Substitutions in a minibinder against a Rhizobium polyketide cyclase/dehydrase

The target is a polyketide cyclase/dehydrase from Rhizobium.

Target sequence: MTYEASATSTIDLLAPPQQVFAFLDDPSVIGAHMERPTLMMLGGTMEYEVDEGKGETVGSIIRMRGRFLGNRLFVEEIVTEREPPWRKSWQTLGRPKLLVIDSYHMDFAIKPISEGSRVVVKIQYSYSRSPLGSWLGSLPARAYAKWCVSKMTSEAGNHFAQSRRIGD

Starting minibinder: GFEDLSEDAKFFYILAAALAKYFIYHGQYEKLEQLIKIVESMGYNSKEHKDLLREYKRPVEAHKGQ

Modelled complex:
Amino acid sequence: MTYEASATSTIDLLAPPQQVFAFLDDPSVIGAHMERPTLMMLGGTMEYEVDEGKGETVGSIIRMRGRFLGNRLFVEEIVTEREPPWRKSWQTLGRPKLLVIDSYHMDFAIKPISEGSRVVVKIQYSYSRSPLGSWLGSLPARAYAKWCVSKMTSEAGNHFAQSRRIGD
Amino acid sequence: GFEDLSEDAKFFYILAAALAKYFIYHGQYEKLEQLIKIVESMGYNSKEHKDLLREYKRPVEAHKGQ
Repeated sequence: MTYEASATSTIDLLAPPQQVFAFLDDPSVIGAHMERPTLMMLGGTMEYEVDEGKGETVGSIIRMRGRFLGNRLFVEEIVTEREPPWRKSWQTLGRPKLLVIDSYHMDFAIKPISEGSRVVVKIQYSYSRSPLGSWLGSLPARAYAKWCVSKMTSEAGNHFAQSRRIGD
Repeated sequence: GFEDLSEDAKFFYILAAALAKYFIYHGQYEKLEQLIKIVESMGYNSKEHKDLLREYKRPVEAHKGQ
């Protein structure tokens, strides 16, 4: 399936690729990014389930369930590539139920630079085909996609800024 | 102003404005009222935000007066 749009975010971190990969590889870090949009899920819960692979092997599945204004939200993700310390990819499996996007593929890539690592986070996605999502148009979807990738880079920046300060 | 908001707040503001228009167009005033409470809890203080909240509340108040 080809995707209709994409967004990226880039950050330089004063940390070696192995440490950066370990942080971004953690499913709870990925899940935390999904929890922030749950402000739109007032009155609901967000539940996470991982399989035996714990999000750390190709083929591992992560399931997330939630509610927003009486609407059930659901997404399954499958890890499609994992090459420590350089890159990891995951994508939606089956038919997600989300507000403003449909299927997506996310990845991060890490390159060494002279002092630390450069991280690029990318999402490729399709617009929602639900009646609500189709009515809303592309602007909320583009905002969400940019938010997702920016959140991952900013969380990494915050984490390694604190770790560098403590370790110095 | 809007540019001073966190990335989380900017995203939720854009989505909230779009959802409010949808709920007003389709007459879903209970959901609009719930959305207004969410937006108010975000706590930011721009004139544009306050004006939009006033716009969202007007249809809810009119509906309740029926």

Every structure and every effect on binding described here is computed rather than measured.

The first candidate carries Y22P and F23L in the binder's first helix, and together they make for a worse predicted binder than the start. Originally Y22 rests against target L132 and W135, and F23 against target L69. The variant cannot be placed reliably, so there are no new contacts to read. Proline probably disturbs the helix, but both aromatic rings go at once and the blame cannot be divided. The start remains the incumbent.

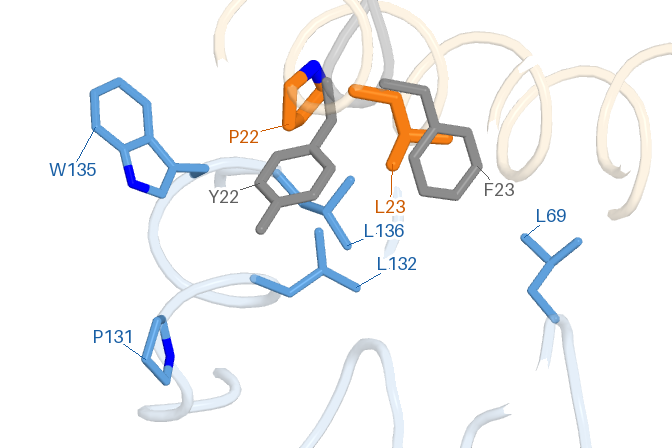
Binder substitutions Y22P and F23L near target L69, L132 and W135, with old side chains gray, new ones orange and target residues blue. Only one of the repeated predictions is pictured each time, with dashes for its possible hydrogen bonds; some don't hold up in repeat predictions, and the text doesn't count them.

A18H in the first helix and K31Q in the second, compared with the incumbent, produce much tighter predicted binding. A18 only grazes target W135, L136 and P140, whereas H18 settles against L136, L139 and P140. Position 31 stays at the fringe, near target L69, and binder E7 picks up target S150. The histidine plausibly fills space that alanine leaves empty, although neither substitution is tested alone. Both are carried forward.

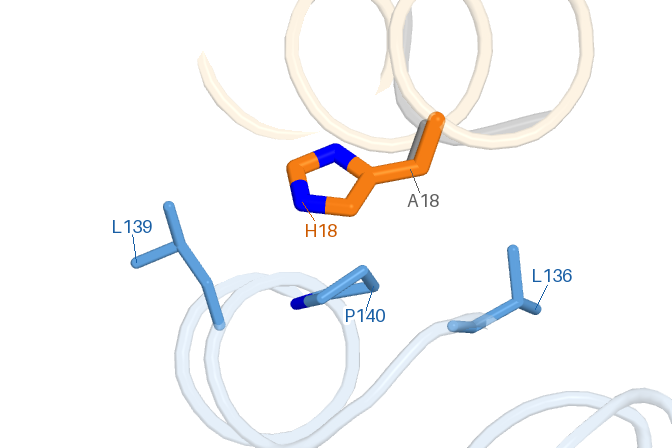
Binder A18H with target L136, L139 and P140.

I38R, in the second helix, seems to hurt predicted binding badly. I38 lies against target loop residues L42 and L69. Arginine keeps L42 and hydrogen-bonds to its backbone, but lets go of L69. Elsewhere, binder F11 and F12 reach target T38, while binder D8 loses its packing against target W147. The new hydrogen bond apparently does not repay putting a charge among leucines, and I38 stays.

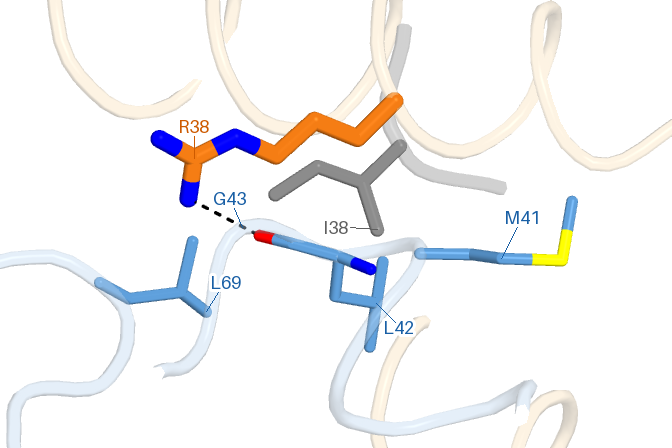
Binder I38R with target M41, L42, G43 and L69.

Against the target, K21I in the first helix makes for a far worse binder in the prediction. The incumbent's K21 only brushes target W135, and the variant has no dependable bound arrangement, so the contacts do not explain the loss. An exposed position may simply suit lysine better than a greasy, branched side chain. The lysine is kept.

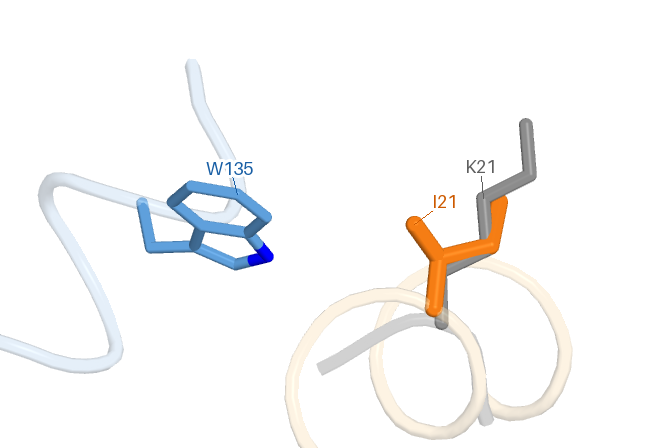
Binder K21I beside target W135.

L19F, also in the first helix, produces much looser modelled binding than the incumbent. L19 sits between target F68, on a strand, and L136, on a helix. Phenylalanine keeps both and adds target L69, L99 and L132, but binder E7 comes off target S150 and binder H18 off target L139. The ring may be too bulky here, touching more of its surroundings at the expense of the overall fit. It is not retained.

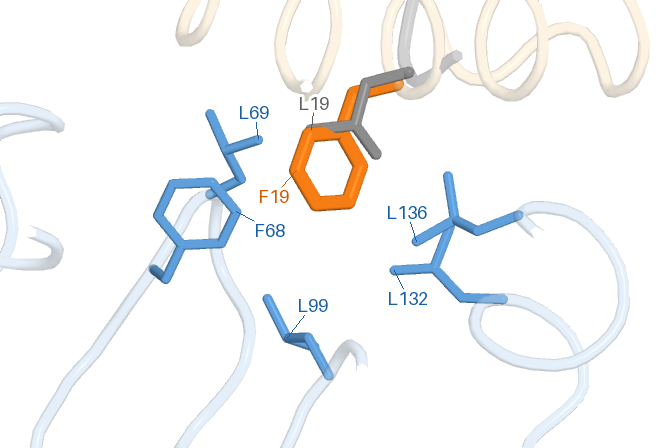
Binder L19F among target F68, L69, L99, L132 and L136.

H18Y appears to weaken computed binding. Tyrosine meets the same target residues as histidine, L136, L139 and P140, so the contacts offer no explanation. Perhaps this stretch of target helix accommodates a compact ring more comfortably than a longer one. The incumbent keeps H18.

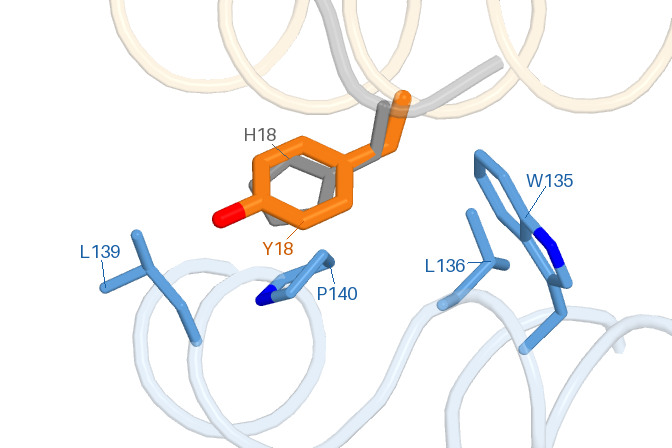
Binder H18Y with target W135, L136, L139 and P140.

S41E, in the second helix, is predicted to make a much poorer binder. Neither serine nor glutamate holds a consistent contact with the target, and the one difference in contacts is that binder E7 loses target S150. The added charge could act indirectly, but the cause is unclear. S41 stays.

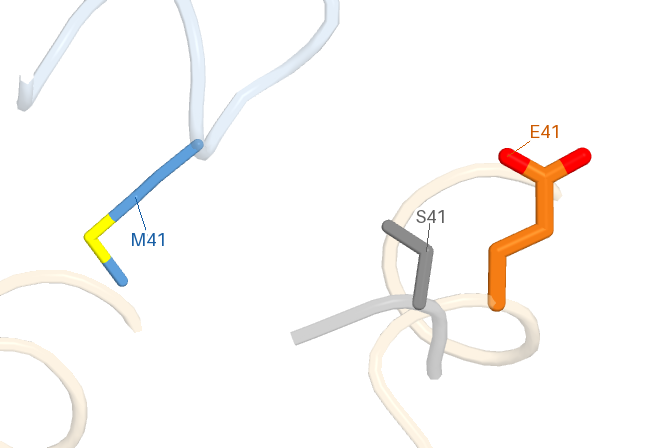
Binder S41E and target M41.

Set against the incumbent, F12V in the first helix produces tighter predicted binding. F12 leans on target W147, whereas valine engages target L42. Binder D8 and F11 already attend to W147, so the ring at position 12 may be dispensable, and an aliphatic side chain may let the helix sit more comfortably. F12V joins A18H and K31Q in the incumbent.

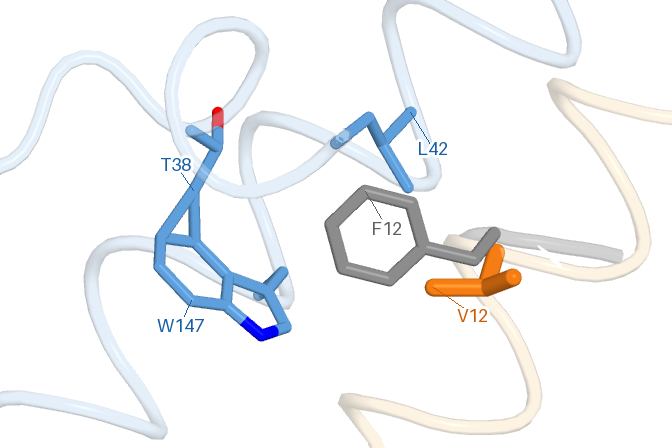
Binder F12V with target T38, L42 and W147.

D8M with F11W, both in the first helix, seems to damage modelled binding severely. D8 packs against and hydrogen-bonds to target W147 and forms a salt bridge with target K151; methionine keeps only the packing. F11 spans target A143, Y144 and W147, while W11 loses W147. Binder H18 gains a backbone hydrogen bond with target W135. A weaker hold around W147 is a reasonable reading, though this candidate cannot say which substitution is responsible. Both are dropped.

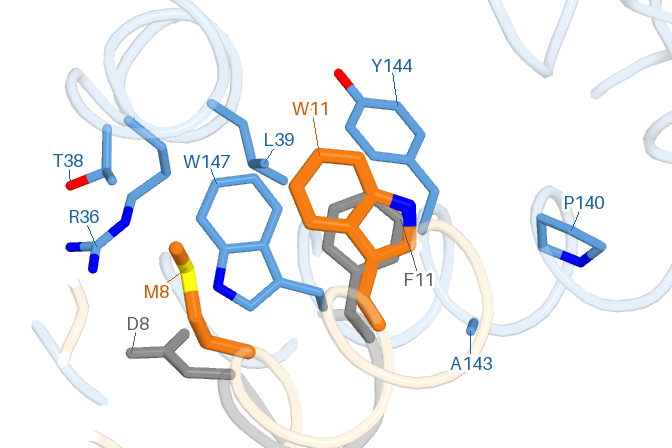
Binder D8M and F11W with target residues including A143, Y144 and W147.

E7S and I14V, in the same helix, make for a far worse predicted binder. E7 lies along target W147 and S150, while serine scarcely reaches W147. V14 keeps the target partners of I14, namely L139, P140 and A143, and binder L19 gains target L132. Shortening position 7 gives the visible loss, but valine may also fill its site less completely, and the two effects are not separated. The incumbent stands.

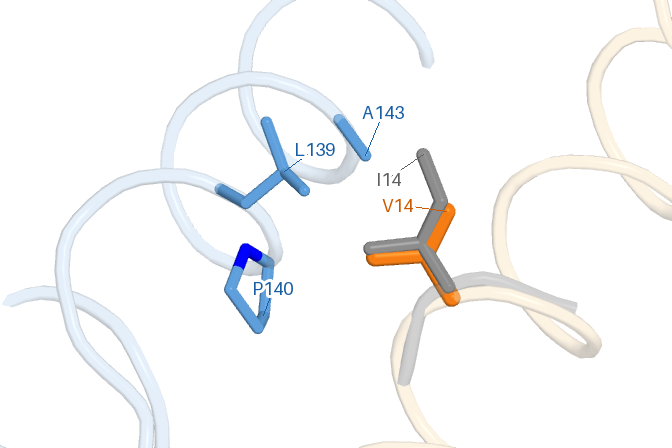
Binder I14V with target L139, P140 and A143.

L19F, now in the incumbent that carries V12, produces looser computed binding. The ring adds target L99 and L132 to leucine's partners, F68 and L136. The penalty is smaller than before and no contacts are lost elsewhere, so the earlier losses at binder E7 and H18 cannot be the whole story. A poor local fit would account for both results, and L19 stays.

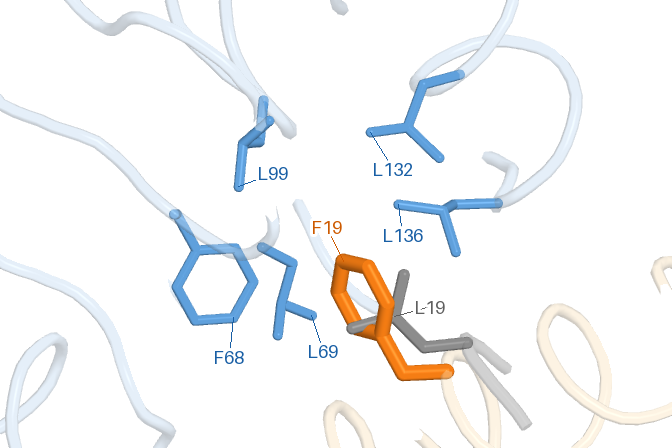
Binder L19F with target F68, L69, L99, L132 and L136.

D8Y seems to matter little for predicted binding. Tyrosine still lies against target W147, but gives up aspartate's hydrogen bond to it and the salt bridge with target K151, and binder L15 loses target L42. Either those polar interactions contribute little, as is common near solvent, or the ring's packing makes up for them. The incumbent is unchanged.

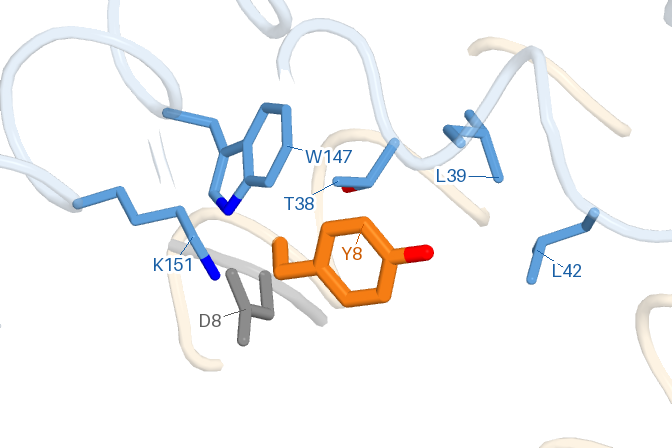
Binder D8Y with target residues including L42, W147 and K151.

Against the target, V12M makes for an essentially unchanged binder in the prediction. Valine's contact with target L42 gives way to a glancing one between methionine and target L39, and binder L15 also loses L42. Meanwhile binder L35 and I38, in the second helix, gain target L69. The gains and losses may cancel, and V12 is kept.

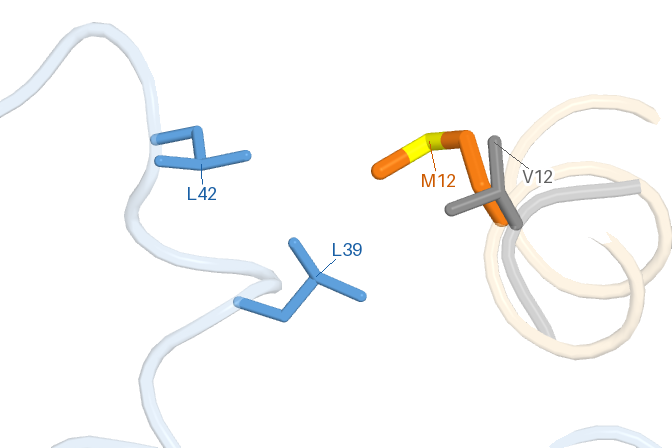
Binder V12M with target L39 and L42.

D8E, compared with the incumbent, produces tighter modelled binding. Glutamate rests on target W147 without aspartate's hydrogen bond or its salt bridge to target K151, and binder H18 loses target L139, so the contacts do not account for the gain. Glutamate generally favors a helix more than aspartate does, and unlike tyrosine it preserves the negative charge; that combination may be what helps. D8E is carried forward.

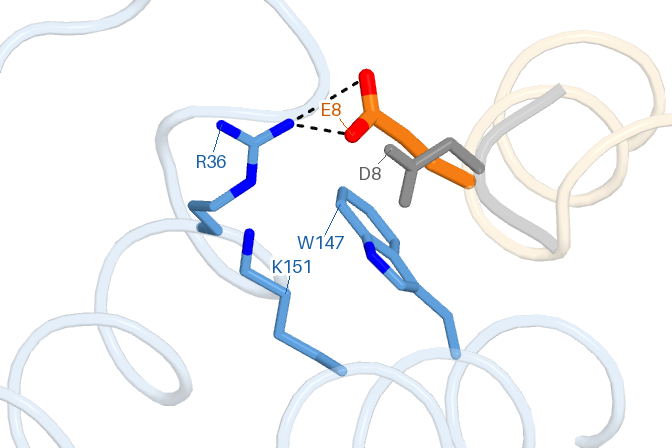
Binder D8E with target R36, W147 and K151.

L19W looks very harmful to predicted binding. Where leucine nestles against target F68 and L136, tryptophan leaves the binder with no trustworthy placement. Taken with both phenylalanine candidates, this suggests a site that has room for leucine but accommodates aromatic bulk poorly. L19 is retained.

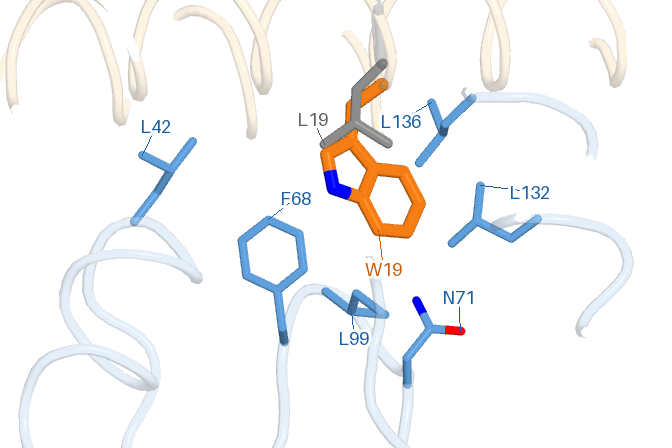
Binder L19W with target residues including F68, L99, L132 and L136.

H26F, at the end of the first helix, makes for a binder predicted to be about as good as the incumbent. Both rings lie against target W135, which suggests that this contact is indifferent to histidine's polarity. H26 stays.

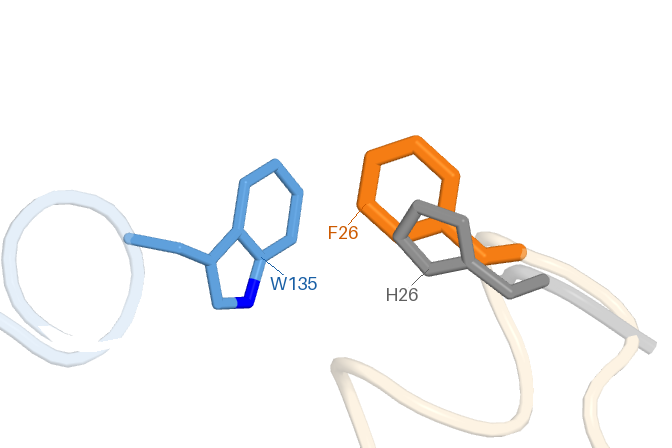
Binder H26F beside target W135.

The best design overall carries D8E, F12V, A18H and K31Q. It is predicted to bind far better than the start, and its interface is modelled with confidence.

Its sequence: GFEDLSEEAKFVYILAAHLAKYFIYHGQYEQLEQLIKIVESMGYNSKEHKDLLREYKRPVEAHKGQ

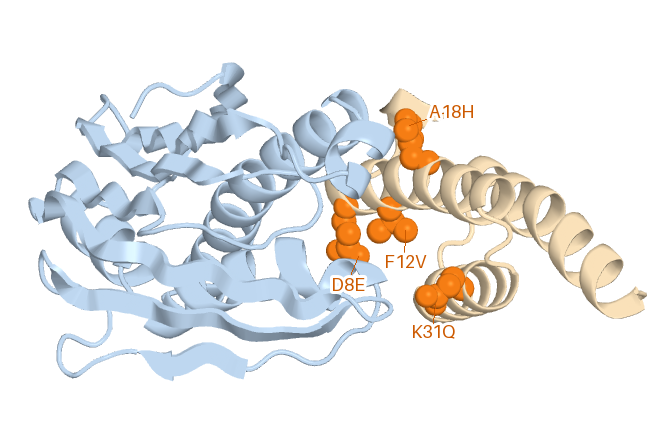
The whole final complex, with the target pale blue, the binder pale orange and the side chains that differ from the start as orange spheres.

The predictions favor a binder that lays a largely hydrophobic helical face along the target's helical residues from L132 to S150. At one end, binder E7, E8 and F11 gather around target W147, with F11 also covering A143 and Y144. In the middle, binder I14 and H18 meet target P140 and the nearby leucines, while binder L15 reaches target L42, L99 and L136, and binder L19 bridges target F68 and L136. Farther along, binder Y22, Y25 and H26 surround target W135. Binder F23 and Q34 cover target L69, and binder I38 and M42 cover target L42.

Within the binder, the preferred side chains are glutamate at 8, valine or methionine at 12, histidine over tyrosine at 18, leucine at 19 and isoleucine over arginine at 38, with either histidine or phenylalanine at 26. A salt bridge to target K151 appears unnecessary. The predictions disfavor aromatic bulk at 19, isoleucine at 21 and glutamate at 41, even though the last two positions make little or no contact. They also disfavor the paired changes tried at 7 and 14, at 8 and 11, and at 22 and 23, which argues for keeping E7, F11, I14, Y22 and F23 and for leaving proline out of the contacting helix.